The target was human RNA-binding protein 12 (RBM12).

Target sequence: FCVYLKGLPFEAENKHVIDFFKKLDIVEDSIYIAYGPNGKATGEGFVEFRNEADYKAALCRHKQYMGNRFIQVHPITK

Starting antibody Fv, with VH and VL each numbered sequentially: VH: QVQLVQSGAEVKKPGASVKVSCKASGYTFTSYYMNWVRQAPRQGLEWMGMIWPSEGETRLNQKFKDRVTMTRDTSTSTVYMELSSLRSEDTAVYYCARSYWDTGSYYFDYWGQGTLVTVSS VL: DIVMTQTPLSLSVTPGQPASISCRSSESLLYTDGETYFYWYLHKPGQPPQLLIYEVSNRFSGVPDRFSGSGSGTDFTLKISRVEAEDVGVYYCMQSIELPYTFGGGTKVEIK

Here is the predicted structure of the unmutated complex.
Amino acid sequence: FCVYLKGLPFEAENKHVIDFFKKLDIVEDSIYIAYGPNGKATGEGFVEFRNEADYKAALCRHKQYMGNRFIQVHPITK
Amino acid sequence: QVQLVQSGAEVKKPGASVKVSCKASGYTFTSYYMNWVRQAPRQGLEWMGMIWPSEGETRLNQKFKDRVTMTRDTSTSTVYMELSSLRSEDTAVYYCARSYWDTGSYYFDYWGQGTLVTVSS
Amino acid sequence: DIVMTQTPLSLSVTPGQPASISCRSSESLLYTDGETYFYWYLHKPGQPPQLLIYEVSNRFSGVPDRFSGSGSGTDFTLKISRVEAEDVGVYYCMQSIELPYTFGGGTKVEIK
């Protein structure tokens, strides 16, 4: 149960992802934030949820704000 | 058919509070941020803050955070903006505006008609 | 906060003539997702503001093709190829790349 994150602020850290998904049962060790060659975040990320109910709730947080920036939450297909 | 209808004009004395309402219709109220933007006479537009109607969480412009309260009532699809400790500088037209988002865009697509608040001694 | 600086403060234009309005942001409005969060609004007297241009250059629904936007990064331009009486009002640029949202100071367009 994984989601793809876009539009993350370049100062984003794992703690910001955890706070954004507060009240949901995330797999904290799965949190991934992409960085470019200049050491700045690319705005992309990934996180897993332990169950389907929290995964669906996570998708509903699409377009909500992390700090000063709205972010996108997308389902991942395999 | 999206429509935002605001409450009527108000006249207040310095130190009072004002509460402006904005009733939404024609879309899923809980799926879009609602913003408040004001314009004082002979001045530009100023963003005051926004509310996420589903949970009632707000993001306020730091300039106003101590004096502005934003709330909503999901049963009536209405948002409210309350500005306290009014000063003459708060005389302005206050607008509610819906945030639109699509891939790569975030802007105000629908606006209320505006509510004039006059603060005079 | 991102400062948006518009020039000129006002324009007096003969009907049918072109007009050009500039806006500069204090920081780049191109974000890491490859998108530019810049918009133009028109505020006519007695009406709420209305969106003209989104994402630098895209005309909003119902906006005549005499309006065009261009620019990148920190420098943006709105052009009106032939000003008409209905175009009178104050034009504002806006950024939404981060909170707080900020507007330019406005450019008043009048018919002379």

All structures and binding outcomes here were predicted by a model, and none was measured in an assay.

In the first trial, VH W52Q with VH E57Y was predicted to be beneficial for binding. The starting antibody could not be placed reliably on the target. After the replacements, VH Q52 hydrogen-bonded to target Q64, while VH Y57 lay against Q64 and hydrogen-bonded to the backbone of target Y65. An exposed strand offers such polar partners, which may have helped the antibody settle. This variant became the parent sequence, the base for further replacements.

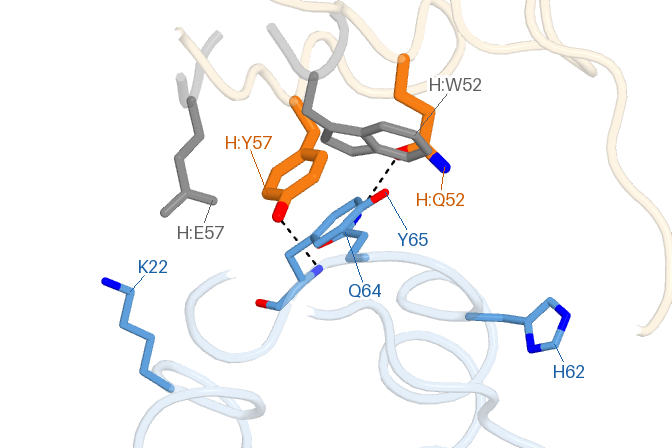
VH W52Q and E57Y beside target K22, H62, Q64 and Y65, with old side chains gray, new ones orange and target residues blue. The close-ups each come from a single predicted structure, whose polar contacts are dashed; the description keeps to bonds found in a majority of the models.

With VH Q52S, VH E55I and VL Y31I, predicted association was disfavored relative to the parent sequence. VH Q52 and E55 had both hydrogen-bonded to target Q64. VL Y31 had bonded to the backbone of target G7 and F70 and rested against G7 and R69. Isoleucine side chains cannot form hydrogen bonds and serine has a short reach, which may explain why no dependable binding mode remained. The replacements were dropped.

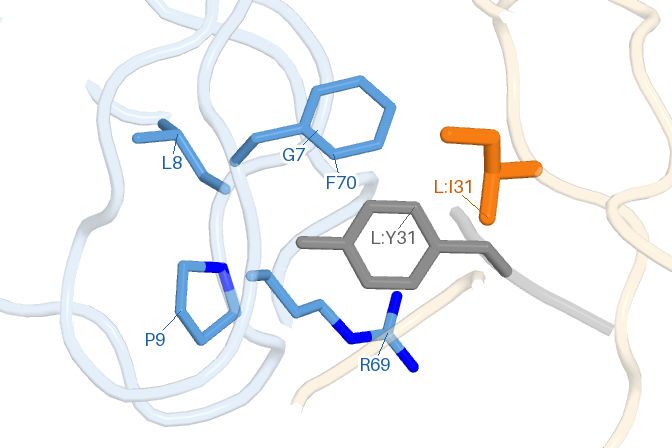
VL Y31I near target G7, L8, P9, R69 and F70.

Predicted affinity for the variant with VH R59H, VH Y106E and VL T32Q stayed about the same. VH H59 kept the arginine's contact with target Y65 but lost its hydrogen bonds to G67 and N68. VH E106 exchanged packing against target K63 and Y65 for a salt bridge to K63, and VL Q32 added a bond to the backbone of target T42. Elsewhere, VL E27 paired with target R69, while bonds to target Q64 disappeared. Gains and losses apparently cancelled, and the parent sequence was kept.

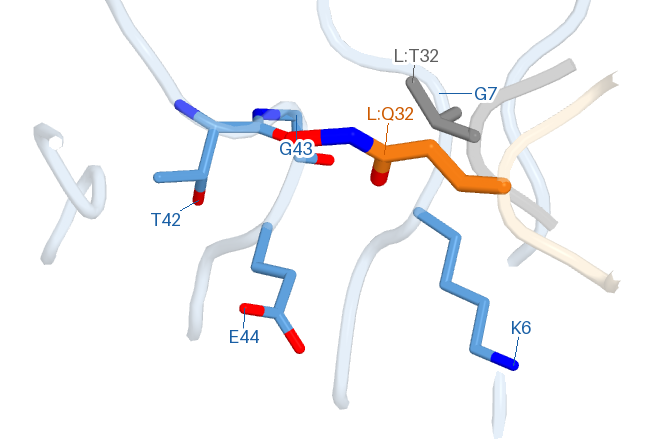
VL T32Q near target K6, G7, T42, G43 and E44, with the old binder overlaid on the new pose.

The computed effect of VH Y33W with VH Y57E was neutral. VH Y33 and Y57 had hydrogen-bonded to the backbone of target K63 and Y65, respectively, and neither successor held a lasting contact. However, VH E55 left target Q64 for a salt bridge with K23, and VH R59 took up the Y65 backbone, possibly compensating. The parent sequence stood.

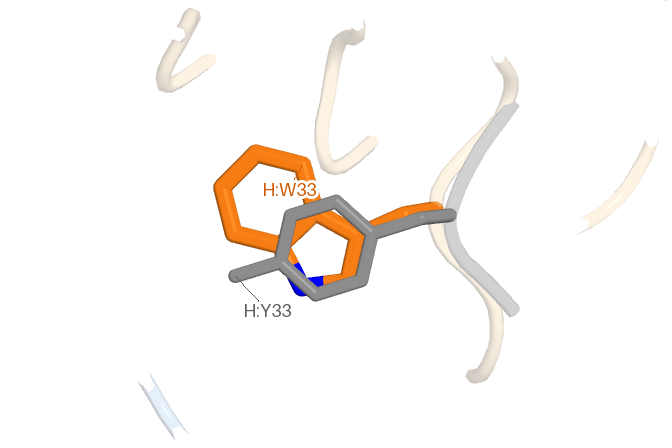
VH Y33W, with the old binder overlaid on the new pose and no target residue near enough to draw.

VH Q52H, Y57E and Y100G together seemed to help modelled binding. VH H52 only grazed target Q64, where glutamine had made a hydrogen bond. VH E57 gave up the tyrosine's strand contacts for a salt bridge with target K22. VH position 100 made no consistent contact before or after, but neighboring W101 now lay against target Q64, and VL Y31 reached target Q72. Glycine may have let CDR-H3 rearrange. VH Y57E had formed no salt bridge in the previous trial, so its role probably depended on its surroundings. All three replacements entered the parent sequence.

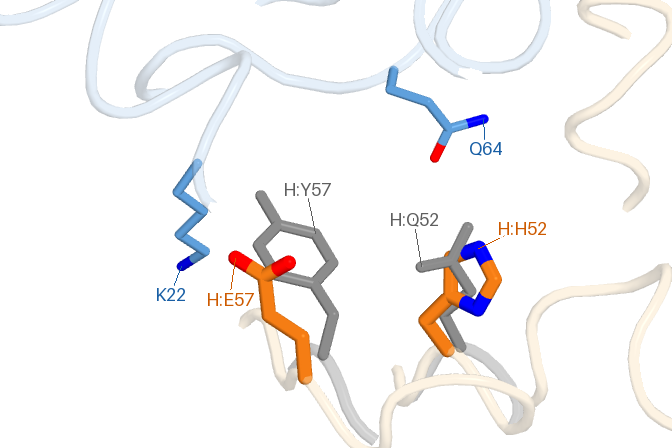
VH Y57E and Q52H near target K22 and Q64, with the old binder overlaid on the new pose.

VH Y106E with VL E98Q was a large predicted setback. VH Y106 had nestled against target K63, Y65 and F70 and bonded to the K63 backbone, while VL E98 had formed a salt bridge with target R69. Without that ring and that charge, the antibody had no reliable placement, and the pair was discarded. Since VH Y106E had been tolerated in the third trial, the loss may have reflected VL E98Q, the combination or the changed parent sequence.

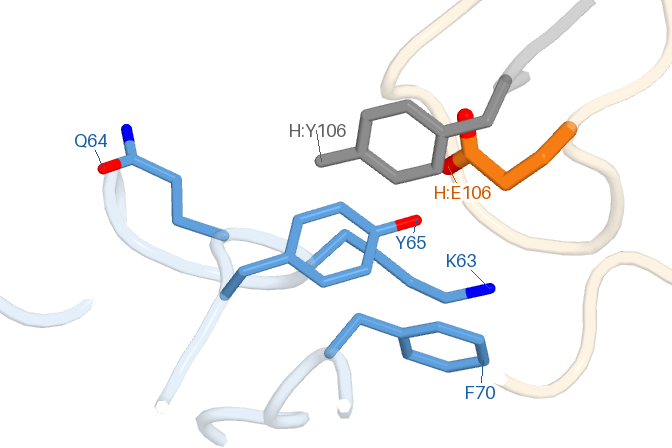
VH Y106E beside target K63, Q64, Y65 and F70.

VH M50I alone was predicted to be detrimental for binding. The methionine had pressed against target Y65, and isoleucine lost this contact, probably because its shorter, branched side chain could not reach the ring. The backbone bond from VL T32 to target K6 also vanished. New contacts between VH W101 and target R61, H62 and K63 did not make up the difference, so methionine stayed.

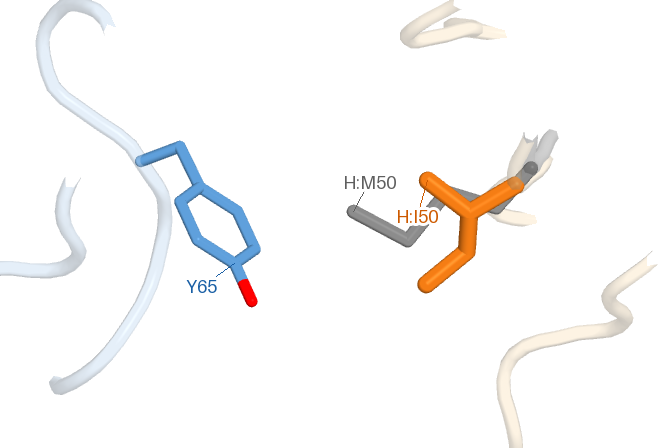
VH M50I beside target Y65.

For the antibody carrying VH H52Q and T103S, computed association was favored over the parent sequence. VH position 52 went from grazing target Q64 to having no persistent contact, while VH S103 gained a faint touch on target K63. These small shifts did not explain the improvement. Both replacements were carried forward.

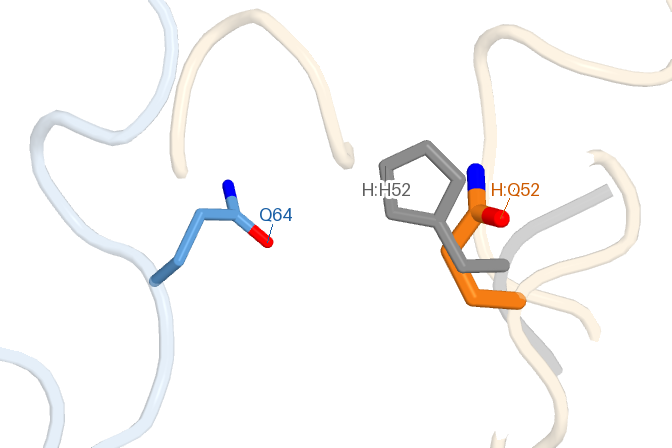
VH H52Q near target Q64.

Predicted affinity for the VH E57Y, R59W and Y106V variant fell sharply. VH E57 had only brushed target K22, but VH R59 had hydrogen-bonded to the backbone of target Y65 and G67, and VH Y106 to that of K63. Both had also leaned on target Y65. Tryptophan lacks arginine's flexible array of hydrogen-bond donors, and valine has neither ring nor hydroxyl, plausibly explaining why no convincing complex emerged. The individual effects could not be separated, and the set was rejected.

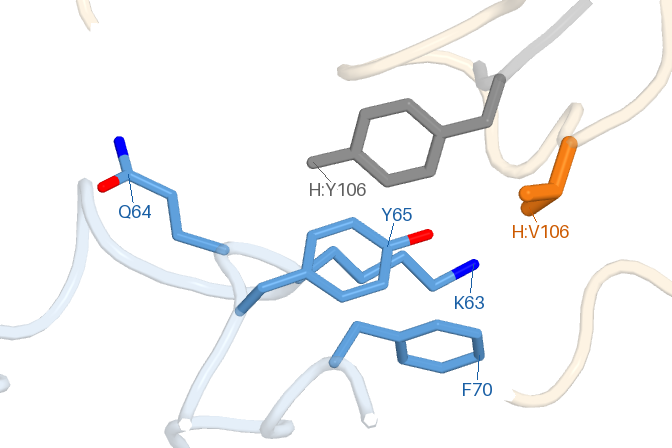
VH Y106V beside target K63, Q64, Y65 and F70.

The modelled effect of VH S105E with VL E55Y and V56G was favorable. None of these positions engaged the target consistently before or after, so direct contacts offered no explanation. An indirect effect on loop shape or charge distribution was possible. The variant became the parent sequence.

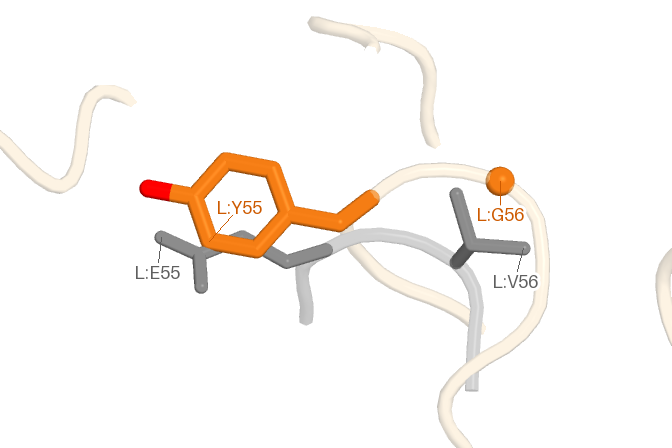
VL E55Y and V56G, with no target residue close enough to draw.

VH S103T with VL F60A seemed neutral for predicted binding. Serine and threonine, both small and hydroxyl-bearing, skimmed target K63 alike, and VL position 60 had no stable contact in either form. Neither replacement was retained.

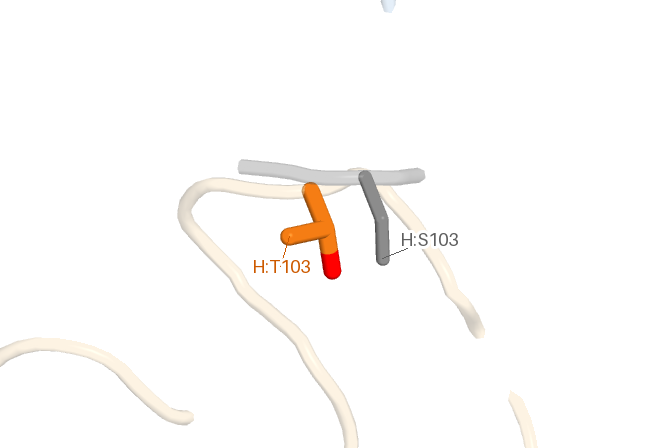
VH S103T, with no target residue within drawing range.

VL F60A on its own was also a neutral change in the prediction. Neither side chain engaged the target, suggesting that the ring was dispensable for binding, although VH R59 lost its bond to the backbone of target Y65. Read with the previous trial, this implied that VH S103T had little effect too. The parent sequence was unchanged.

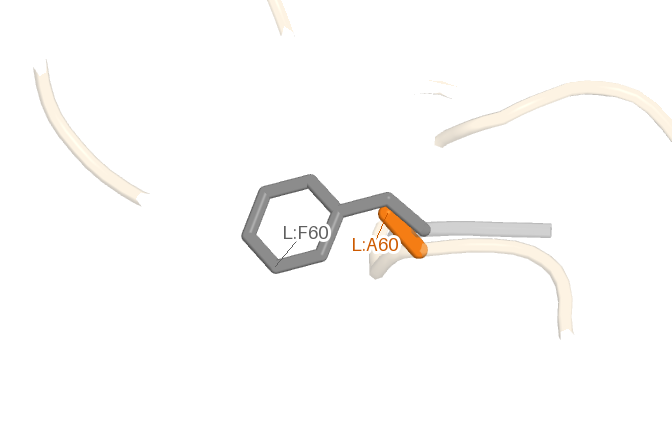
VL F60A, with no target residue near enough to show.

For binding to the target, VH W101Y was predicted to be neutral. Tyrosine preserved the backbone hydrogen bond and packing with target Q64, but not tryptophan's additional hydrogen bond. The VH R59 bond to target Y65 and the VL D33 salt bridge to target K63 were also lost. Either aromatic ring appeared adequate here, and the parent sequence kept tryptophan.

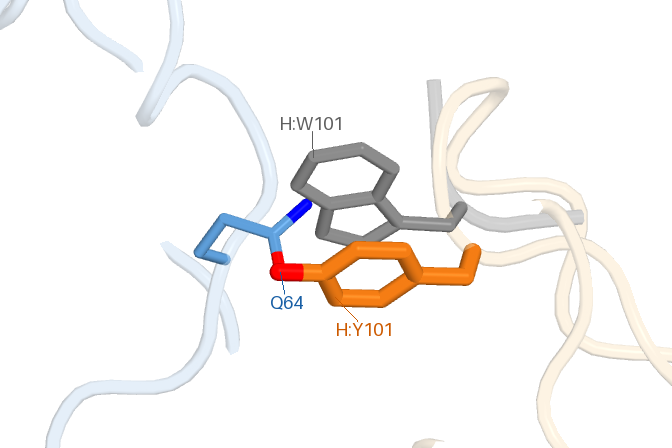
VH W101Y beside target Q64.

With VL L99Q, modelled association was disfavored relative to the parent sequence. Glutamine retained the contact with target Y65 and the main-chain bond to N68, but lost leucine's packing against N68. Meanwhile, VH W101 lost its hydrogen bonds to target Q64, VH R59 lost its bond to Y65, and VH S103 gained bonds to target H62 and K63. The nonpolar leucine may have helped seat the whole interface, and it was kept.

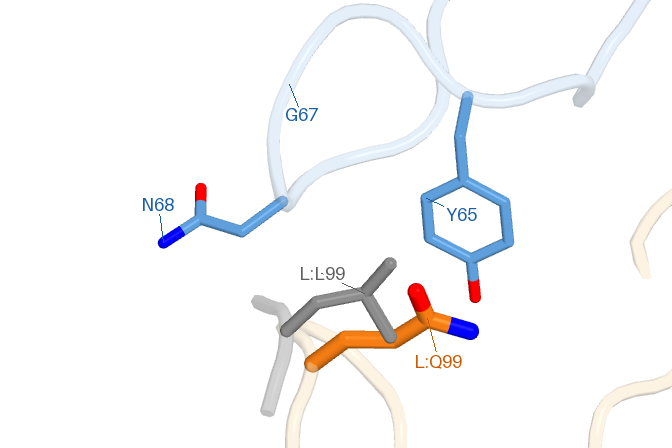
VL L99Q near target Y65, G67 and N68.

The best design came from the tenth trial. It carried VH W52Q, Y100G, T103S and S105E with VL E55Y and V56G, VH position 57 having returned to glutamate. Its predicted binding was far better than that of the starting antibody, with moderate confidence in the modelled interface.

Final sequence: VH: QVQLVQSGAEVKKPGASVKVSCKASGYTFTSYYMNWVRQAPRQGLEWMGMIQPSEGETRLNQKFKDRVTMTRDTSTSTVYMELSSLRSEDTAVYYCARSGWDSGEYYFDYWGQGTLVTVSS VL: DIVMTQTPLSLSVTPGQPASISCRSSESLLYTDGETYFYWYLHKPGQPPQLLIYYGSNRFSGVPDRFSGSGSGTDFTLKISRVEAEDVGVYYCMQSIELPYTFGGGTKVEIK

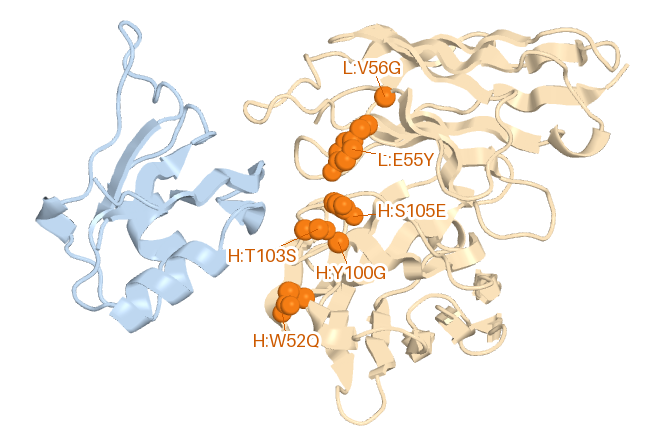
The final complex, with the target pale blue, the binder pale orange and side chains that differ from the start as orange spheres.

Overall, the predictions favored a binder that covered target K63 to Q72 with aromatic and nonpolar side chains while hydrogen-bonding to the exposed backbone. Target Y65 was surrounded by VH M50, R59 and Y106 and VL L99 and Y101. Target F70 met VH Y106 and VL Y31 and Y37, while target Q64 was held by VH Y33 and W101, where tyrosine could stand in for tryptophan. Acidic residues complemented the target's positive charges: VH E57 paired with K22, VL D33 with K63 and VL E98 with R69.

The clearest preferences, from single replacements, were for long, flexible methionine over isoleucine at VH 50 and nonpolar leucine over glutamine at VL 99. Grouped replacements argued less directly against removing several hydrogen-bonding or charged anchors at once, including VH R59 and Y106 and VL Y31 and E98. The predictions also favored VH Q52, G100, S103 and E105 and VL Y55 and G56, but only in groups and with little or no direct contact with the target.